# Tuning a helical minibinder against a DUF7344 protein

The starting design is a helical minibinder of 93 residues, set against a DUF7344 domain-containing protein from Halalkalicoccus. All structures and changes in binding described here are computed, with no measurement in the lab.

Target sequence: MSTAGPWTLSLDAIFELLCRRRRRYALYALYRNGEAGMTLGELAERIREREAPDHEGTTEAIETALEERHLPKLIEAHVIDYDDRTDTVRYCGQPSLEKWIEHAEFEEGTRPEE

Starting binder: SPPERAVRQLIRRARALIRELEDGGVDNDEDVDSAEFSIRFFEHELREEARNPNDGRLRRLIRELRALIRRLRRLLRRAKRRIRRRRRRRRRR

Modelled complex:
């Protein structure tokens, strides 16, 4: 049972969401994009760009991984909303996770954003 | 208590990662990144819990987690060196 309902994630849940680099990159893009959301293709392209110096993968492969592995976990945790009619992914606002998103992005991105 | 439960969960995760590292399960860049993030996560939460350790049981758990984190750092350095050596050997004849 969550002590704070849908607005607070347990420490273990936060760890699980953030332990994979691709999920972190997805969250960074969506958190910074705010209310507008973006299509799955746009999200995948942002992730590819962040991985790009050494990455040979395609946007399509990233989209597949997002749909099959990463989005379900984020949706289940109520961190994002996905409208499959418009193919739009949107950050839902999770206060307990937001501090971690900012912290993790700062540590990974102490270099300029690409 | 909630703080004790949180630190116990981190200890379980740290011990699982130690076993994975000892078993050679961290052998590529993606797994190294995940291990590095995990250790930083444990370090951050340890600092937060160490701010107000008025309970002797909690203090003992914090000391245990701190020791596991030091061991994780050593094991991860070994894994990184092992990966670099294999890459150099594949390029040699």
């Amino acid at each position: 049972m969550s002590t704070a309902g849908p607005w607070t994630l347990s420490l273990d849940a936060i760890f699980e969401l953030l332990c994979r680099r691709r999920r972190r990159y997805a969250l960074y893009a969506l958190y910074r994009n705010g209310e507008a959301g973006m299509t799955l293709g746009e999200l995948a392209e942002r992730i590819r760009e962040r991985e790009a110096p050494d990455h040979e993968g395609t946007t399509e492969a990233i989209e597949t991984a997002l749909e099959e592995r990463h989005l379900p976990k984020l949706i289940e945790a109520h961190v994002i909303d996905y409208d499959d009619r418009t193919d739009t992914v949107r950050y839902c606002g999770q206060p307990s996770l937001e501090k971690w998103i900012e912290h993790a992005e700062f540590e990974e991105g102490t270099r300029p954003e690409e | 208590s909630p703080p004790e439960r949180a630190v116990r969960q981190l200890i379980r995760r740290a011990r699982a990662l130690i076993r994975e590292l000892e078993d050679g399960g961290v052998d590529n860049d993606e797994d190294v990144d995940s291990a590095e993030f995990s250790i930083r996560f444990f370090e951050h939460e340890l600092r937060e819990e160490a701010r107000n350790p008025n309970d002797g049981r909690l203090r003992r758990l914090i000391r245990e987690l701190r020791a596991l984190i030091r061991r994780l750092r050593r094991l991860l350095r070994r894994a990184k060196r092992r990966i670099r050596r294999r890459r150099r050997r594949r390029r040699r004849r």

The binder's second helix makes most of the contacts. Its Phe37, Phe41 and Phe42 cover a hydrophobic patch formed by target Leu11, Ile14, Phe15, Leu18, Cys19 and Trp100. Around the patch, binder Asp33 pairs with target Arg21 and Arg24, and binder Arg40 with target Glu107. From the first helix, binder Arg13 reaches target Asp12 and Glu16.

Each mutant is made from the best design so far and compared with it. Swaps carry forward only when the mutant ranks better.

## The charged rim and the first helix

What happens when D33R reverses a charge on the binder's second helix?

Prediction: The mutant ranks far worse. Binder Asp33 forms salt bridges with target Arg21 and Arg24, whereas the mutant cannot be placed on the target with confidence. An arginine here would face two other positive side chains, so attraction probably gives way to repulsion.

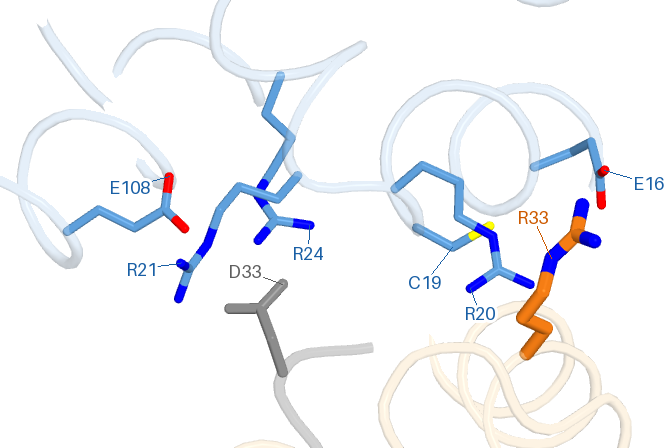
D33R overlaid on the earlier pose, with the old side chain in gray, the new one in orange, and target Glu16, Cys19, Arg20, Arg21, Arg24 and Glu108 in blue. The close-ups each come from a single predicted structure, whose polar contacts are dashed; the text goes by what most predictions agree on, which may be fewer bonds.

How does the binder fare with R13H in its first helix and F42M in its second?

Prediction: It is predicted to bind worse. Binder His13 still lies against target Phe15, but a hydrogen bond to Asp12 replaces the arginine's salt bridges to Asp12 and Glu16. Binder Met42 loses the phenylalanine's contact with target Phe15. Either loss could explain the decline, which comes despite new packing between binder Phe37 and target Ala104.

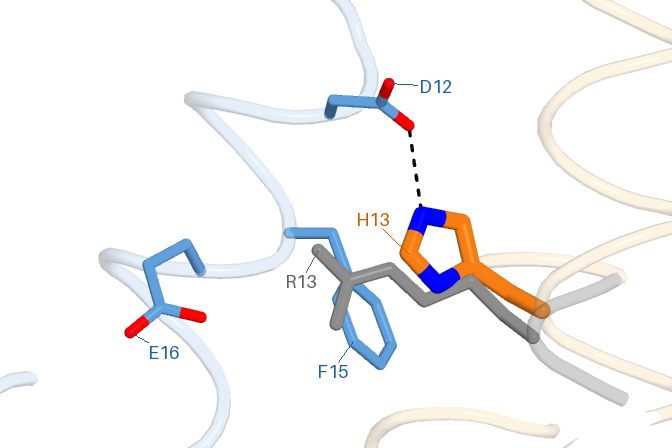
R13H beside target Asp12, Phe15 and Glu16.

What does Q9M, a polar-to-hydrophobic swap in the first helix, do?

Prediction: It is expected to enhance affinity greatly, and this mutant becomes the best design so far. Binder Gln9 only grazes target Asp12, while Met9 packs against both Leu11 and Asp12. The flexible, nonpolar methionine probably extends the hydrophobic interface by covering more of that leucine.

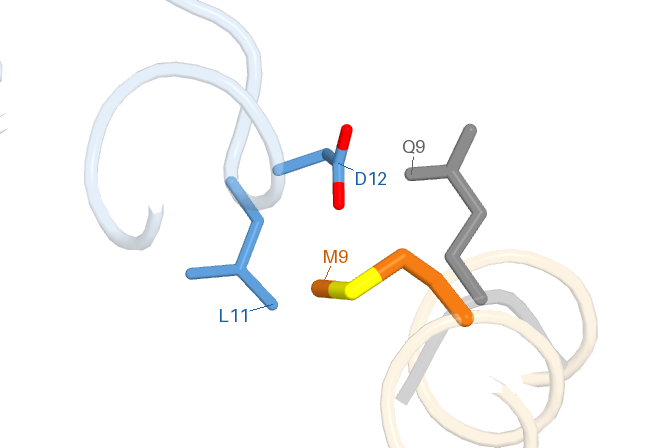
Q9M with target Leu11 and Asp12.

With Met9 in place, what comes of R40K in the second helix?

Prediction: The ranking is about the same. Binder Arg40 forms a salt bridge with target Glu107, and the shorter lysine keeps the charge but finds no lasting partner. The bridge seems to contribute little, as is common for ion pairs exposed to water. Arg40 stays.

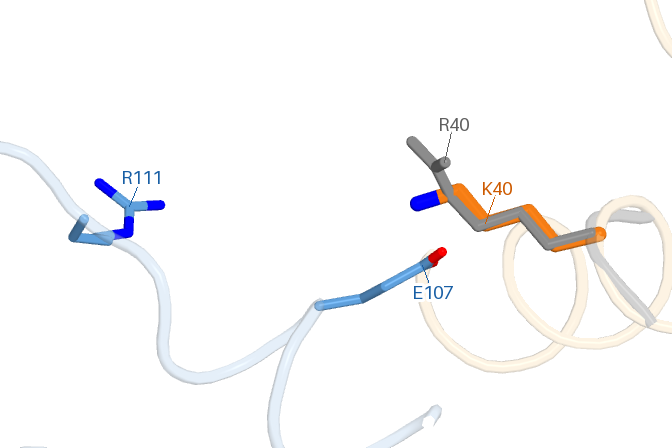
R40K near target Glu107 and Arg111.

What if M9H in the first helix accompanies S38F in the second?

Prediction: The pair is computed to be strongly unfavorable. Binder Met9 rests on target Leu11 and Asp12, and binder Ser38 on target Phe15, but the mutant has no reliable binding arrangement. Histidine may forfeit the methionine's packing, and phenylalanine may crowd a space that fits serine. The two effects cannot be separated.

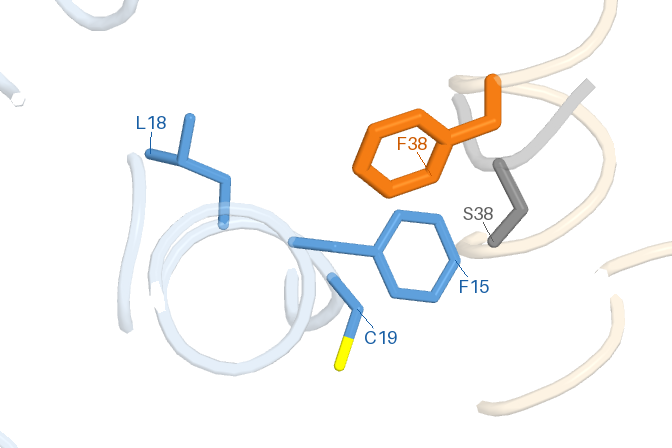
S38F with target Phe15, Leu18 and Cys19.

## The middle of the second helix and its surroundings

How does F37W in the second helix, together with R86A in the third, affect binding?

Prediction: Expected affinity hardly changes, and neither swap is kept. Binder Phe37 contacts target Leu18, Cys19, Arg24 and, in the best design so far, Trp100. Tryptophan trades that last contact for Ala104 and Glu108 and hydrogen-bonds to the Leu18 backbone. Meanwhile, binder Arg40 loses its bridge to target Glu107, and binder Glu45 its hydrogen bond to target Trp100. Position 86 holds no lasting contact either way. A larger aromatic ring appears to fit, with gains and losses perhaps cancelling.

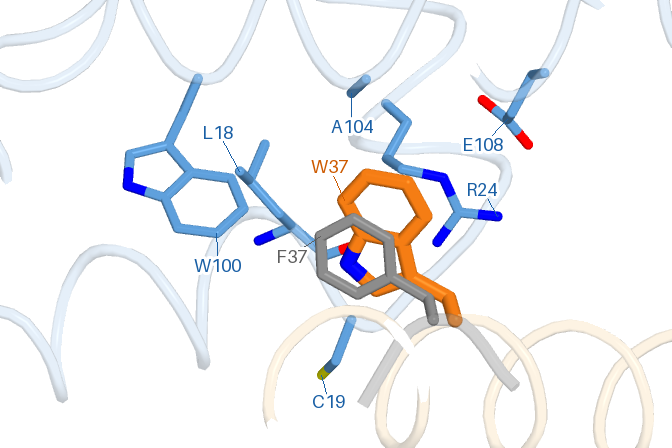
F37W among target Leu18, Cys19, Arg24, Trp100, Ala104 and Glu108.

What follows when R12Q and R40D replace arginines in the first and second helices?

Prediction: This mutant ranks worse. Binder Gln12 loses the arginine's salt bridge to target Asp12, and binder Asp40 pairs with target Arg111 instead of Glu107. Since R40K gives up the Glu107 bridge at no clear cost, likelier causes are the loss at binder position 12 or the added negative charge near target Glu107.

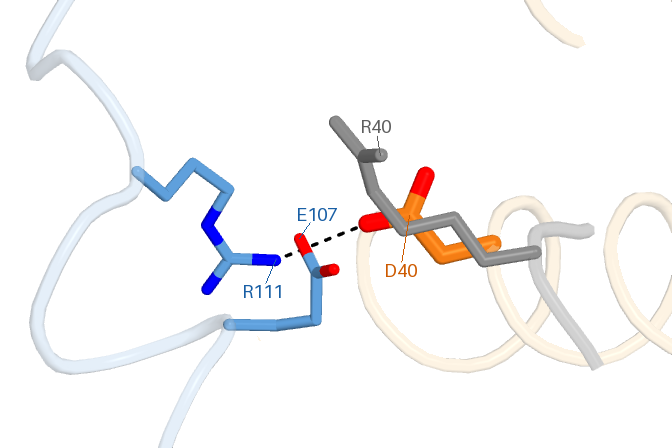
R40D with target Glu107 and Arg111.

Where does E36R, a charge reversal in the second helix, leave the design?

Prediction: It is predicted to bind far worse. Binder Glu36 has no persistent target contact, yet the mutant yields no trustworthy complex, so direct contacts do not explain the result. Longer-range repulsion from target arginines such as Arg111 is one possibility.

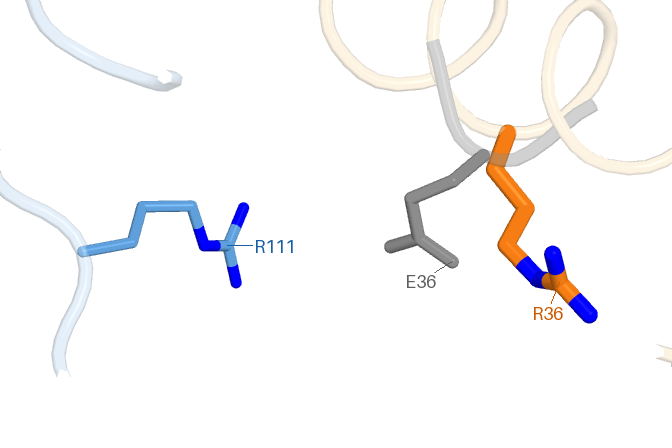
E36R and target Arg111.

What is the effect of S34P and F37K together in the second helix?

Prediction: They are expected to reduce affinity sharply. Before the swaps, binder Ser34 hydrogen-bonds to the backbone of target Cys19 and binder Phe37 sits on the hydrophobic patch. Afterward, the binder's placement is uncertain. Proline cannot donate that bond and may distort the helix, while lysine would bring a positive charge close to target Leu18 and Arg24. Either could be responsible.

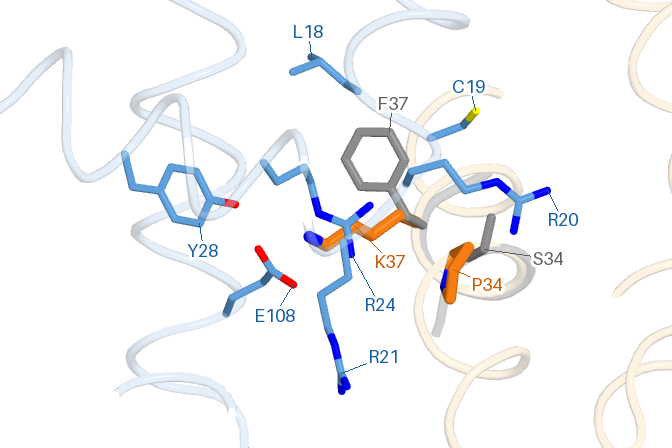
F37K and S34P overlaid on the earlier pose, with target Leu18, Cys19, Arg20, Arg21, Arg24, Tyr28 and Glu108.

Does shortening a third-helix side chain with L58A change the ranking?

Prediction: It stays roughly level. Neither leucine nor alanine at binder position 58 makes a stable contact with the target, which probably explains the indifference. Leu58 is retained.

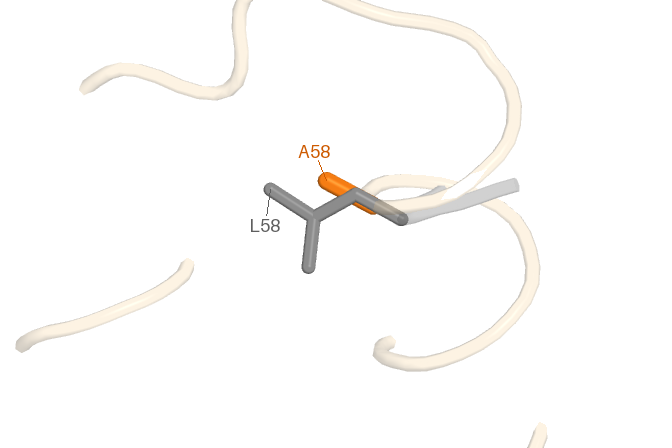
L58A, with no target residue near enough to draw.

## The hydrophobic patch and its borders

How does the binder respond to F37S alone?

Prediction: It ranks far worse. The ring of binder Phe37 lies against target Leu18, Cys19, Arg24 and Trp100. With serine, the binder sits differently, and the new side chain only brushes target Arg21 and Arg111. Set beside the tolerated tryptophan, this suggests that the site needs a large hydrophobic surface.

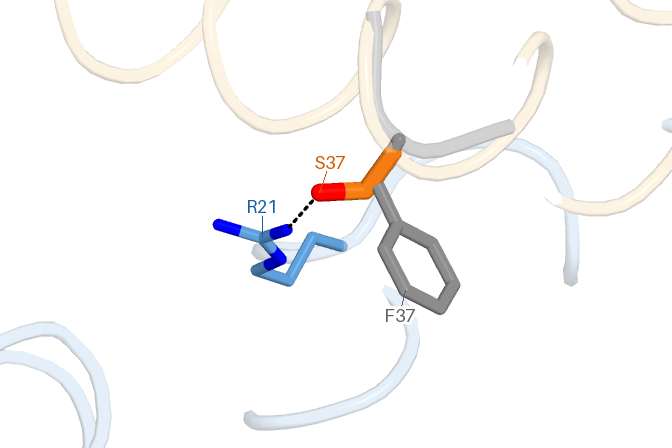
F37S with target Arg21, the old binder overlaid on the new pose.

What about F41L, which exchanges one hydrophobic side chain for another in the second helix?

Prediction: The swap is computed to be highly unfavorable. Binder Phe41 touches target Leu11, Ile14, Phe15 and Trp100, while leucine reaches only Phe15 and Trp100. Along the same helix, Phe37 loses target Cys19, Ser38 loses target Phe15, and Glu45 loses its hydrogen bond to target Trp100. New contacts from binder Leu10 and Arg13 do not compensate. Hydrophobicity alone seems insufficient here, and the ring's size and flat shape probably matter.

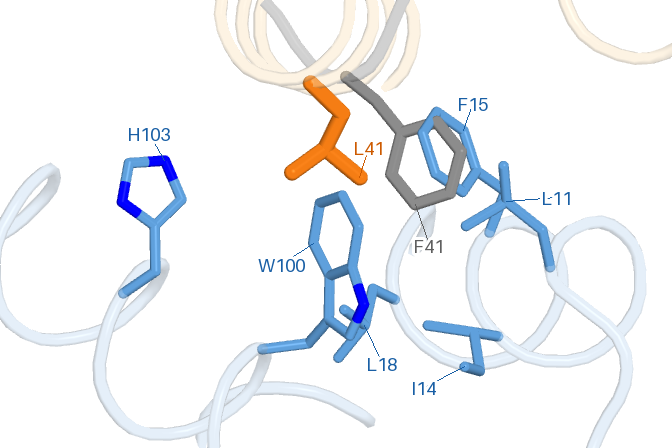
F41L among target Leu11, Ile14, Phe15, Leu18, Trp100 and His103.

What do D31E and D33Y do near the start of the second helix?

Prediction: The mutant is predicted to bind much worse. In the best design so far, binder Asp31 pairs with target Arg20, and binder Asp33 pairs with target Arg24 while resting on Arg21. The mutant adopts another pose, with Glu31 disengaged and Tyr33 against target Trp100. Losing the charge at position 33 is a plausible cause, although D31E may contribute.

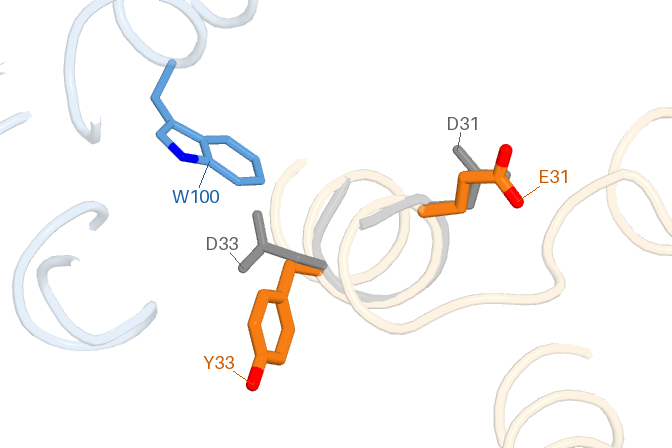
D33Y and D31E with target Trp100, the old binder overlaid on the new pose.

How do F37A and F42Y, both at aromatic positions of the second helix, work out?

Prediction: Together they rank far worse. Binder Phe37 spans the hydrophobic patch and Phe42 leans on target Phe15, but no dependable pose emerges once they are swapped. Given F37S, removing the ring at position 37 could be enough. The effect of the tyrosine's added hydroxyl remains unknown.

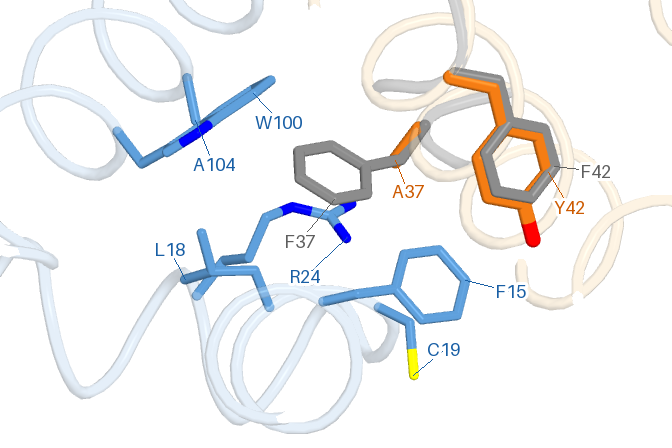
F37A and F42Y overlaid on the earlier pose, with target Phe15, Leu18, Cys19, Arg24, Trp100 and Ala104.

What if D33F and S34H put rings at neighboring positions in that helix?

Prediction: A large drop in affinity is expected. The swaps remove the groups behind binder Asp33's salt bridge to target Arg24 and binder Ser34's hydrogen bond to target Cys19, and the mutant has no convincing placement. Added bulk may play a part, but the result also fits a need for negative charge at position 33, which arginine, tyrosine and phenylalanine all lack.

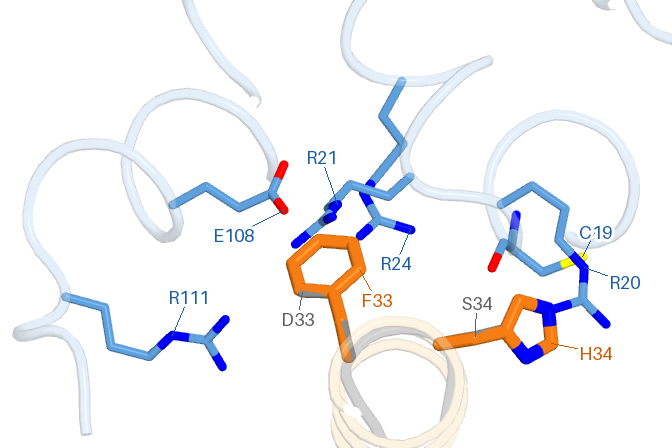
D33F and S34H overlaid on the earlier pose, with target Cys19, Arg20, Arg21, Arg24, Glu108 and Arg111.

What does A6E bring to the first helix?

Prediction: The swap is computed to be about neutral and is not kept. Binder Ala6 scarcely reaches target Leu11, whereas the longer glutamate packs against it. Elsewhere, binder Arg40 loses its bridge to target Glu107. A charged side chain may gain little from touching a leucine.

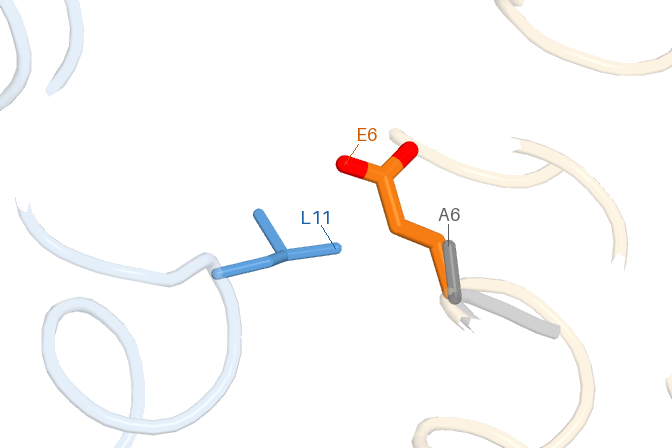
A6E beside target Leu11.

How does S34D in the second helix fare alongside I62L in the third?

Prediction: The mutant ranks better and becomes the best design so far. Binder Ser34's hydrogen bond to the target Cys19 backbone is gone, but Asp34 forms salt bridges with target Arg20 and Arg24, packs against Arg20 and Arg21, and hydrogen-bonds to the Arg21 backbone.

Its neighbors adjust. Binder Glu30 now touches target Arg21, and binder Asp33 shifts its salt bridge from target Arg24 to Arg21 while bonding to Arg24 through its own backbone. Binder Asp31 loses its bridge to target Arg20, and binder Glu45 its hydrogen bond to target Trp100. Position 62 has no lasting target contact before or after, so the added acid is the likelier source of the gain, though neither swap is tested alone.

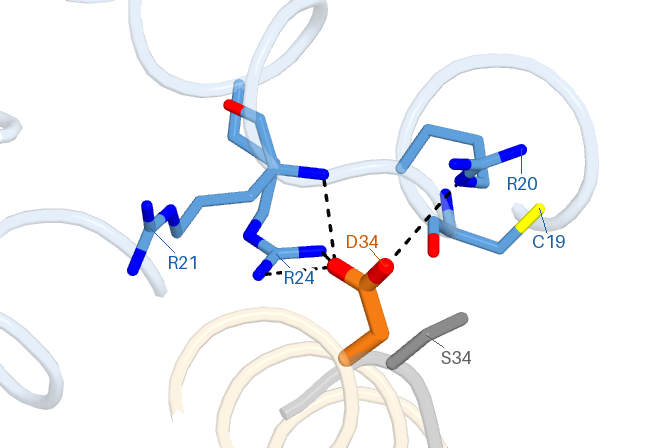
S34D with target Cys19, Arg20, Arg21 and Arg24.

## What the target's surface wants

The overall best design carries Q9M, S34D and I62L. It ranks far better than the start, and its interface is predicted with confidence.

Final binder: SPPERAVRMLIRRARALIRELEDGGVDNDEDVDDAEFSIRFFEHELREEARNPNDGRLRRLLRELRALIRRLRRLLRRAKRRIRRRRRRRRRR

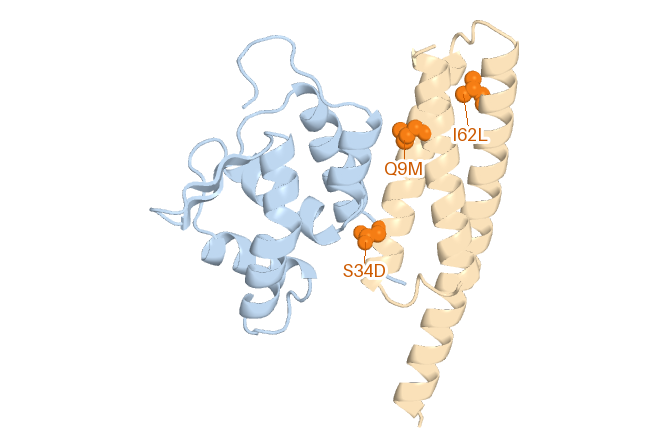
The final complex, with the target pale blue, the binder pale orange and the side chains changed from the start as orange spheres.

The predictions favor aromatic side chains on the target's hydrophobic patch. Binder position 41 prefers phenylalanine to leucine, and position 37 suits phenylalanine or, apparently, tryptophan. At the patch's edge, methionine at position 9 adds favorable packing on target Leu11.

They also favor acids facing target Arg20, Arg21 and Arg24, with aspartate at binder position 33 and probably at 34. Binder Glu36 is worth keeping despite its lack of direct contacts. Binder Arg12, Arg13, Ser38 and Phe42 are sensible to retain, though the evidence comes only from paired swaps. The salt bridge from binder Arg40 looks dispensable, and the tested third-helix positions seem to matter little.

The changes to avoid, according to the predictions, are smaller or charged side chains at position 37, a smaller one at 41, loss of the acid at 33, and arginine at 33 or 36.